Substitutions in a minibinder against a DUF1840 protein

The binder covers a surface made of an exposed strand, neighbouring helices and both chain ends of its target, a DUF1840 domain-containing protein from Alcaligenaceae. The binder has 66 residues and meets this surface with two strands, its first helix and the loop that follows. All structures and binding outcomes here come from computation, and none has been measured.

Target sequence: MLITFSSQSSGDVLMLDQHALVVLNAMGRGYDSMPKEGVITHQQLADSIASLEAAISKNKQENSQDSFKEEDERDARGDEKVHPVQEAVSLAQRAFPLLSMMKEALKNENDQVVWRSGSAW

Starting binder sequence: SNNYFEINVMGRTITFLKADFKDIAKEALREGKFIPFIKGFKKLSKADIEAIRLAQLEYLEELANQ

The two are predicted to dock like this:
């Protein structure tokens, strides 16, 4: 399922529902499954940005620690992963377009971030 | 450096992650849509849709590797 995020101040951001769920929960939403539509109100933007940035920083720290574990675990795994297409996309990379959208929306007191299911075209 | 595709549809910019391109394109095709940066298509048969889908995936994959 595709999710489209929109605001007045930015172009749209498009994600698969599973990735949109991860990013929204990183900012504190606590969803068990991805809602087909929703809003980050103007009043929620500042706290949502702060929570998402904190989650990004924590994710970076954890990934640095896990690099040593990943080396040890690689010896115990089979060779089925062809590896180059499995470079993990970081939370920072997934979140950046939505984070940018929220920051621009925060500058305009009449703006907010909305999402709906479906492609934007 | 650029991890994202940006496409323009009727004056709106739409951003999505290059790494998700194939899955996004598949979901768009399930909705009966294709990524609109491919020009020239006005009417499509089922065979044309499949040929365009394959070409669209190949083209966007090449752009992701630039």
């Amino acid at each position: 399922m595709l999710i489209t995020f929109s605001s007045q101040s930015s172009g749209d951001v498009l994600m698969l529902d599973q990735h949109a769920l991860v990013v929204l929960n990183a900012m504190g939403r606590g969803y068990d499954s991805m809602p087909k539509e929703g809003v980050i109100t103007h009043q929620q933007l500042a706290d949502s940005i702060a929570s998402l940035e904190a989650a990004i920083s924590k994710n970076k720290q954890e990934n640095s620690q896990d690099s040593f574990k990943e080396e040890d675990e690689r010896d115990a795994r089979g060779d089925e992963k062809v590896h180059p297409v499995q470079e993990a996309v970081s939370l920072a990379q997934r979140a950046f377009p939505l984070l940018s959208m929220m920051k621009e929306a925060l500058k305009n007191e009449n703006d907010q971030v909305v999402w709906r299911s479906g492609s934007a075209w | 450096s650029n991890n994202y595709f940006e496409i323009n549809v009727m004056g709106r910019t739409i951003t999505f992650l290059k790494a998700d391109f194939k899955d996004i394109a598949k979901e768009a095709l399930r909705e009966g849509k294709f990524i609109p940066f491919i020009k020239g298509f006005k009417k499509l048969s089922k065979a044309d849709i499949e040929a365009i889908r394959l070409a669209q995936l190949e083209y966007l994959e090449e752009l992701a590797n630039q």

Each step alters the current lead, the best design so far, and substitutions carry forward only if predicted binding improves.

Step 1. Binder Arg12, on the second strand, forms a salt bridge with target Asp12. What follows from changing arginine 12 to tyrosine?

Prediction: The variant is predicted to bind more weakly and is set aside. Tyr12 has no lasting contact with the target, and the lost charge pairing is the likely cost.

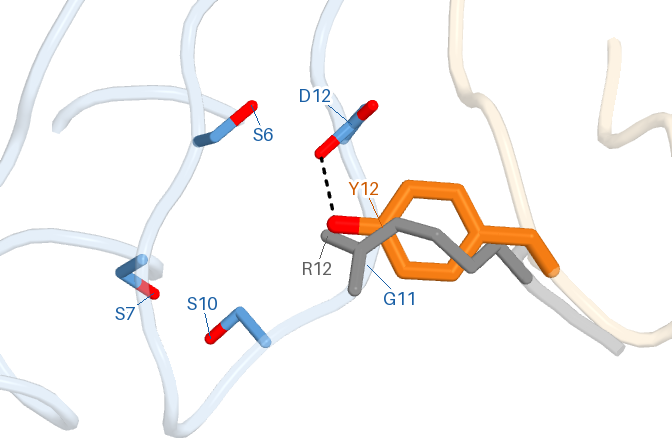
Arginine 12 to tyrosine, with the old side chain gray, the new one orange, and target Ser6, Ser7, Ser10, Gly11 and Asp12 blue. Each close-up shows one of several predicted models, with close polar atoms joined by dashes; the text follows the consensus of the predictions, so the two can differ.

Step 2. On the same strand, binder Phe16 rests against target Leu14. How does phenylalanine 16 to glutamate fare?

Prediction: The predicted loss is large, so the starting design stays. The variant cannot be placed reliably on the target, plausibly because a charged group is a poor partner for leucine.

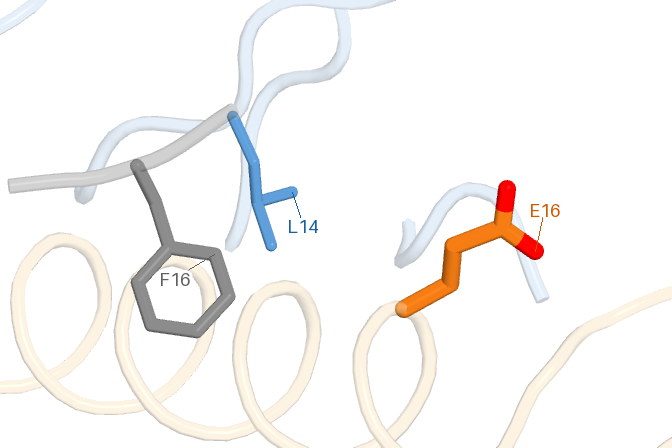
Phenylalanine 16 to glutamate beside target Leu14, with the variant overlaid on the earlier pose.

Step 3. Binder Lys26, in the first helix, has no regular partner on the target. What does lysine 26 to leucine do?

Prediction: Predicted affinity increases, and this variant becomes the current lead. Leu26 does not engage the target either, so contacts do not explain the gain. Leucine may stabilize the binder's own helix.

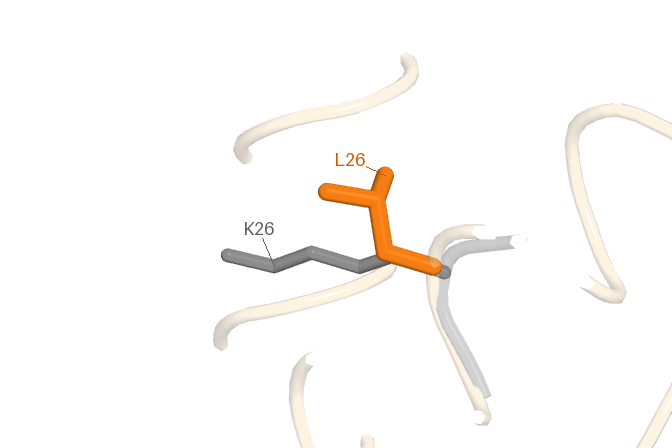
Lysine 26 to leucine, with no target residue near enough to show.

Step 4. Binder Arg12 pairs with target Asp12 and hydrogen bonds to the Ala120 backbone. In the first helix, binder Asp20 touches target Leu16, hydrogen bonds to His19 and forms a salt bridge with Arg94, while binder Ala28 grazes target Leu2 and Trp121. What comes of combining arginine 12 to methionine, aspartate 20 to glutamate and alanine 28 to methionine?

Prediction: Predicted binding is far weaker, and none is kept. No dependable model of the complex emerges. Lost charge at 12, altered reach at 20 or crowding at 28 could each contribute.

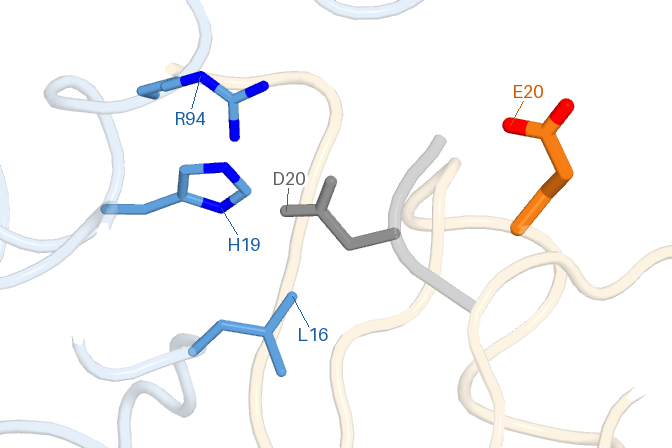
Aspartate 20 to glutamate near target Leu16, His19 and Arg94, with the variant overlaid on the earlier pose.

Step 5. With Leu26 in place, binder Arg12 reaches both target Asp12 and the Ala120 backbone. How does arginine 12 to tyrosine fare in this setting?

Prediction: Predicted binding is again reduced, and Arg12 stays. Tyr12 only brushes those target residues, which supports the idea that this site prefers a long, positive side chain.

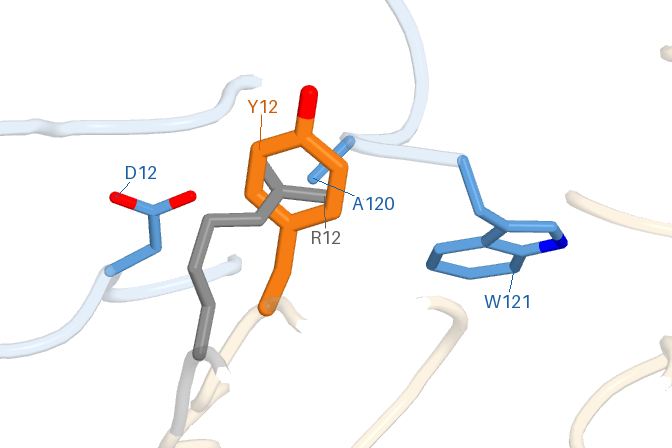
Arginine 12 to tyrosine near target Asp12, Ala120 and Trp121.

Step 6. Binder Glu27, in the first helix, hydrogen bonds to the target's Met1 backbone and lies against Leu2 and Leu16. In the loop, binder Lys33 hydrogen bonds to target Ser119 and the backbone of Trp121, which it also leans on, and the backbone of binder Phe34 bonds to that tryptophan. What happens with glutamate 27 to glutamine, lysine 33 to threonine and phenylalanine 34 to histidine?

Prediction: The variant is predicted to bind more tightly, and all three carry forward. Gln27 lies against target Met1, Leu2 and Leu16. Thr33 touches and hydrogen bonds to target Trp121, and His34 retains the backbone bond. Binder Glu31 shifts its hydrogen bonding from target Ser119 to the Leu2 backbone. The fit around the target's chain ends may improve, but this step cannot credit any one substitution.

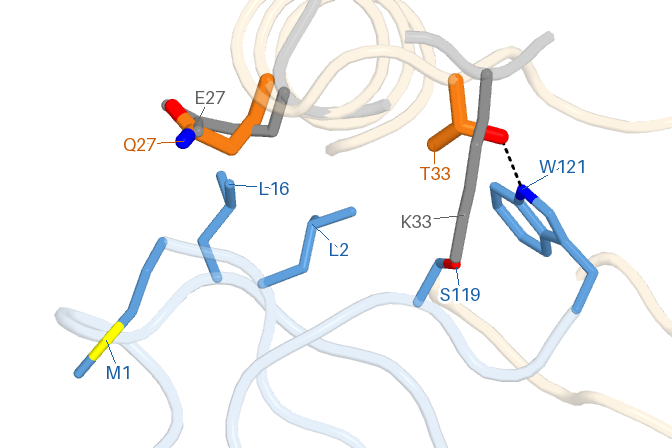
Glutamate 27 to glutamine and lysine 33 to threonine, with target Met1, Leu2, Leu16, Ser119 and Trp121.

Step 7. Binder Ile7, on the first strand, sits against target Trp121. What is the effect of isoleucine 7 to valine?

Prediction: Predicted affinity decreases, so Ile7 remains. Val7 has no persistent target contact. Being one carbon smaller, it probably falls short of the tryptophan.

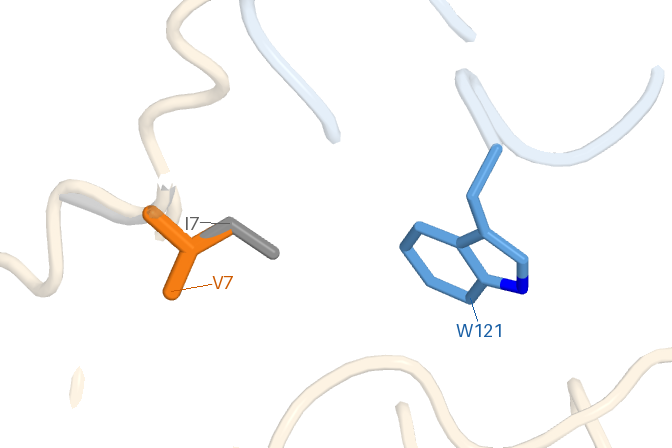
Isoleucine 7 to valine beside target Trp121.

Step 8. Binder Thr15, on the second strand, pairs its backbone with target Asp12 and Leu14 and touches Pro97. Binder Gln27 meets target Met1, Leu2 and Leu16, and binder Thr33 bonds to target Trp121. What results from threonine 15 to tyrosine, glutamine 27 to glutamate and threonine 33 to lysine together?

Prediction: A large predicted loss leaves the current lead in place. Tyr15 preserves the backbone pairing but trades target Pro97 for Gly11, and binder Tyr4 loses target Phe96. Glu27 and Lys33 recover most of their earlier contacts, while binder Glu31 leaves target Leu2. The bulky ring may disturb packing against the target helix, though its share is not isolated.

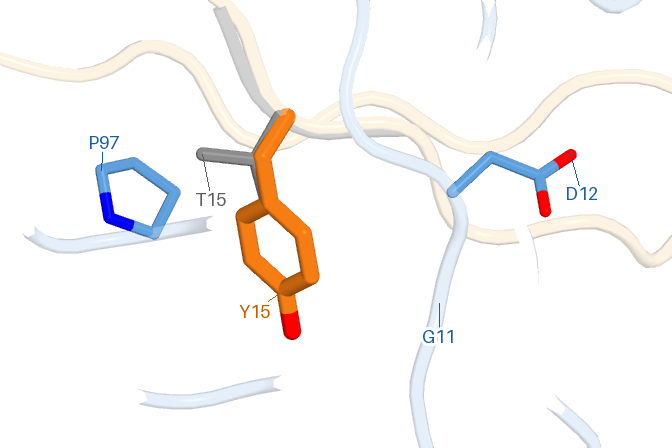
Threonine 15 to tyrosine with target Gly11, Asp12 and Pro97.

Step 9. Binder Phe21, in the first helix, makes no sustained target contact. How does phenylalanine 21 to leucine compare?

Prediction: Predicted binding is stronger, and Leu21 joins the current lead. It has no consistent target partner either, so the contacts offer no explanation. Better packing within the binder is one possibility.

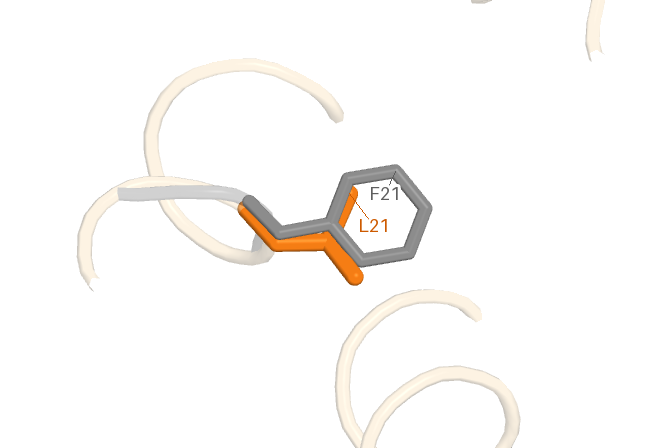
Phenylalanine 21 to leucine, with no target residue within drawing range.

Step 10. Binder Gln27 rests on target Met1, Leu2 and Leu16. What does glutamine 27 to glutamate do alone?

Prediction: Predicted binding is essentially unchanged, and Gln27 stays. Glu27 keeps those neighbours and adds a hydrogen bond to the target's Met1 backbone. The shape these side chains share seems to matter more than their charge.

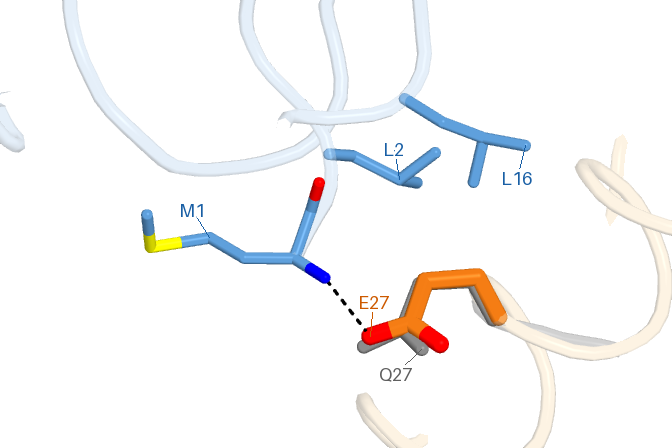
Glutamine 27 to glutamate with target Met1, Leu2 and Leu16.

Step 11. Binder Thr33 touches and hydrogen bonds to target Trp121. What about threonine 33 to lysine by itself?

Prediction: This is a predicted loss, so Thr33 is retained. Lys33 bonds to target Ser119 and the Trp121 backbone and still leans on that tryptophan, which gains binder Ala28 as a neighbour but loses binder Ile35. Compact threonine may seat the loop better. That suggests Thr33 contributed in step 6, while the larger predicted loss in step 8 hints at an added cost from Tyr15.

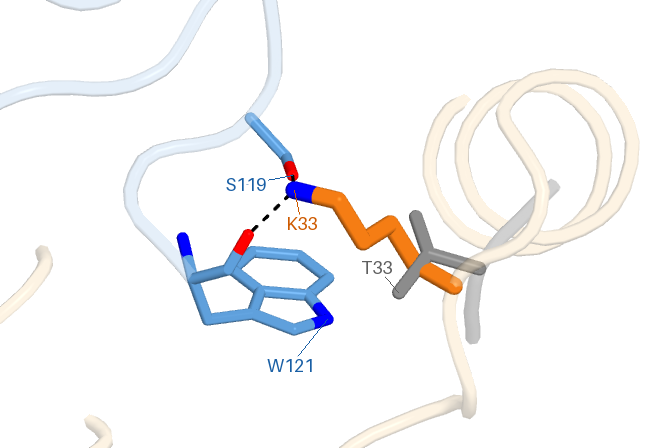
Threonine 33 to lysine with target Ser119 and Trp121.

Step 12. Binder Leu60, in the second helix, has no stable contact with the target. What follows from leucine 60 to glutamate?

Prediction: Predicted affinity is about the same, and the current lead stands. Glu60 also stays out of the interface, which probably explains why so different a side chain is tolerated.

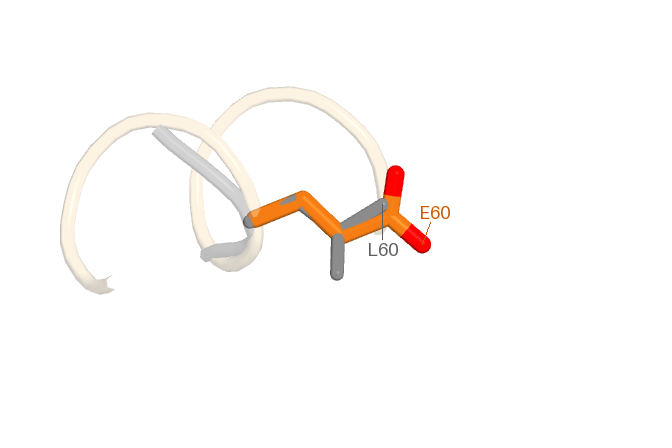
Leucine 60 to glutamate, with no target residue close enough to appear.

Step 13. Binder Ile7 touches target Trp121, and binder Ile14, on the second strand, touches target Ala120 and Trp121. Binder Glu31, in the first helix, lies against target Leu2 and bonds to its backbone. What happens with isoleucine 7 to valine, isoleucine 14 to threonine and glutamate 31 to asparagine?

Prediction: Predicted binding is reduced, and the set is dropped. Val7 loses its contact, Thr14 moves to target Asp12 and Leu14, and Asn31 only skims target Leu2. Binder Thr33 and His34 lose their hydrogen bonds to target Trp121. A looser enclosure of the tryptophan is a plausible cause, but Val7 already gives a predicted loss alone, so the other substitutions' effects are uncertain.

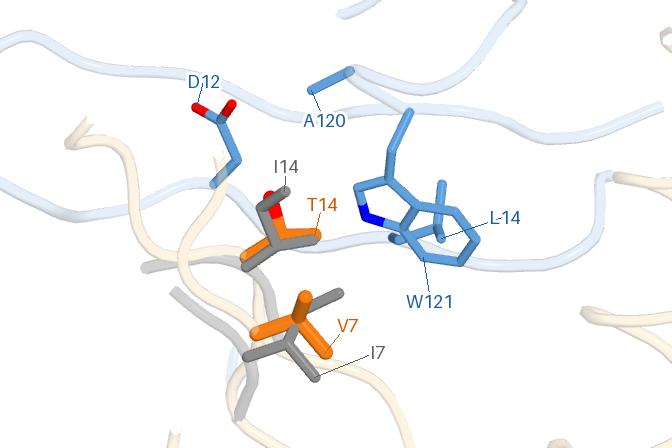
Isoleucine 14 to threonine and isoleucine 7 to valine, with target Asp12, Leu14, Ala120 and Trp121.

Step 14. Binder Ile14 sits against target Ala120 and Trp121. How does isoleucine 14 to phenylalanine fare?

Prediction: Predicted binding holds level, and Ile14 stays. Phe14 keeps both partners and also reaches target Asp12. Target Trp121 loses contacts with binder Ile7, His34 and Ile35 but gains them with binder Phe37 and the Thr33 backbone, while binder Arg12 bonds to the target's Ala120 backbone. These exchanges appear to balance.

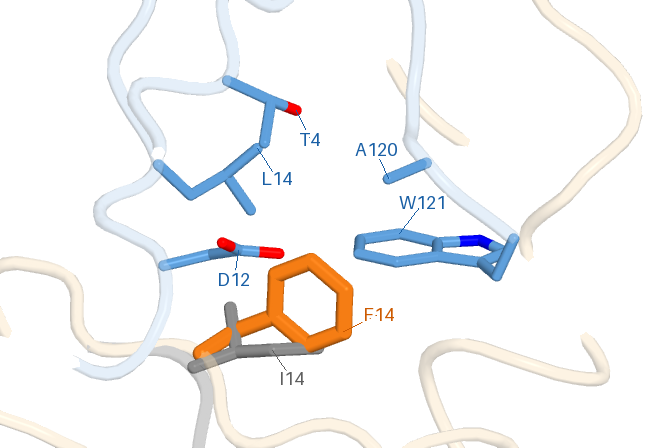
Isoleucine 14 to phenylalanine with target Thr4, Asp12, Leu14, Ala120 and Trp121.

Step 15. From the same contacts with target Ala120 and Trp121, what does changing binder isoleucine 14 to valine do?

Prediction: There is no clear predicted gain or loss, and the current lead is kept. Val14 holds target Ala120 but gives up Trp121, so touching the tryptophan from this position seems dispensable.

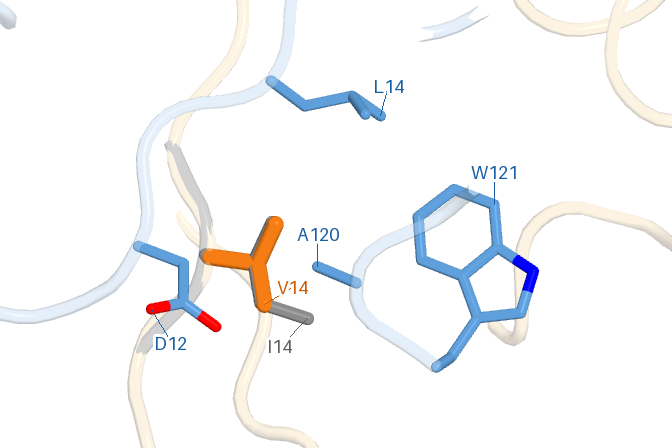
Isoleucine 14 to valine with target Asp12, Leu14, Ala120 and Trp121.

Step 16. Binder Ile14 still meets target Ala120 and Trp121. What is the effect of isoleucine 14 to leucine, its isomer?

Prediction: The variant is predicted to bind more weakly and is not kept. Leu14 of the binder touches target Asp12, Leu14 and Trp121 but misses Ala120. Target Trp121 also loses its contact with binder Ile7 and its hydrogen bond with binder Thr33. Isoleucine, phenylalanine and valine all reach Ala120, so a shape that preserves this contact probably counts for more than size.

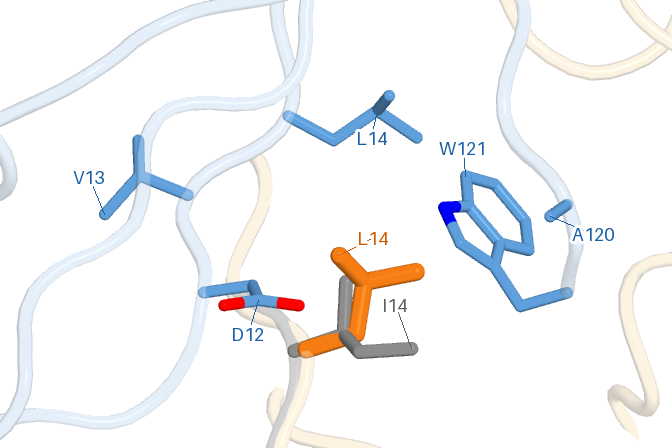
Isoleucine 14 to leucine with target Asp12, Val13, Leu14, Ala120 and Trp121.

The best design overall is the lead from step 9, carrying Leu21, Leu26, Gln27, Thr33 and His34. It is predicted to bind far more tightly than the starting design, and its interface is modelled with confidence.

Final binder sequence: SNNYFEINVMGRTITFLKADLKDIALQALREGTHIPFIKGFKKLSKADIEAIRLAQLEYLEELANQ

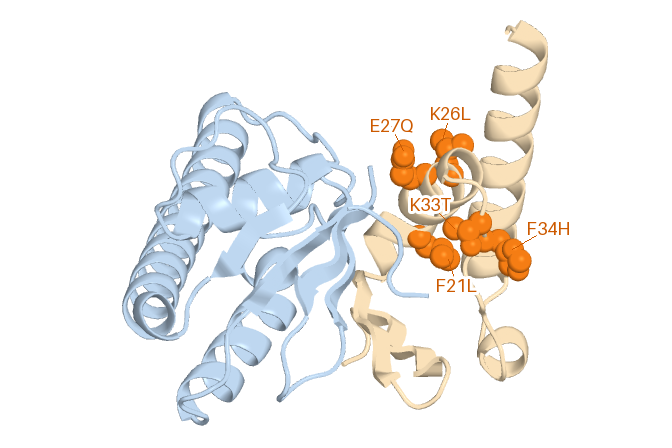
The whole final complex, with the target pale blue, the binder pale orange and side chains that differ from the start as orange spheres.

The predictions favor a binder strand that pairs, through the backbones of positions 13 and 15, with target Asp12 and Leu14. Along it they favor arginine at 12 for target Asp12, a nonpolar residue at 14 that reaches target Ala120, threonine at 15 beside target Pro97, and phenylalanine at 16 against target Leu14. The modelled interface also rests on binder Tyr4 against target Gln93, Phe96 and Pro97, and on binder Asp20 paired with target Arg94, though neither is varied alone.

Around target Trp121, the predictions favor a nonpolar lining of binder Ile7, Val9, Ile35 and Pro36, with a small hydrogen-bonding threonine at 33. Target Leu2 is covered by binder Ile24, Glu31 and either glutamine or glutamate at 27. Away from the interface, leucine is preferred at binder positions 21 and 26. The predictions argue against tyrosine at 12, glutamate at 16, valine at 7, leucine at 14 and lysine at 33, and, less certainly, against a bulky ring at 15.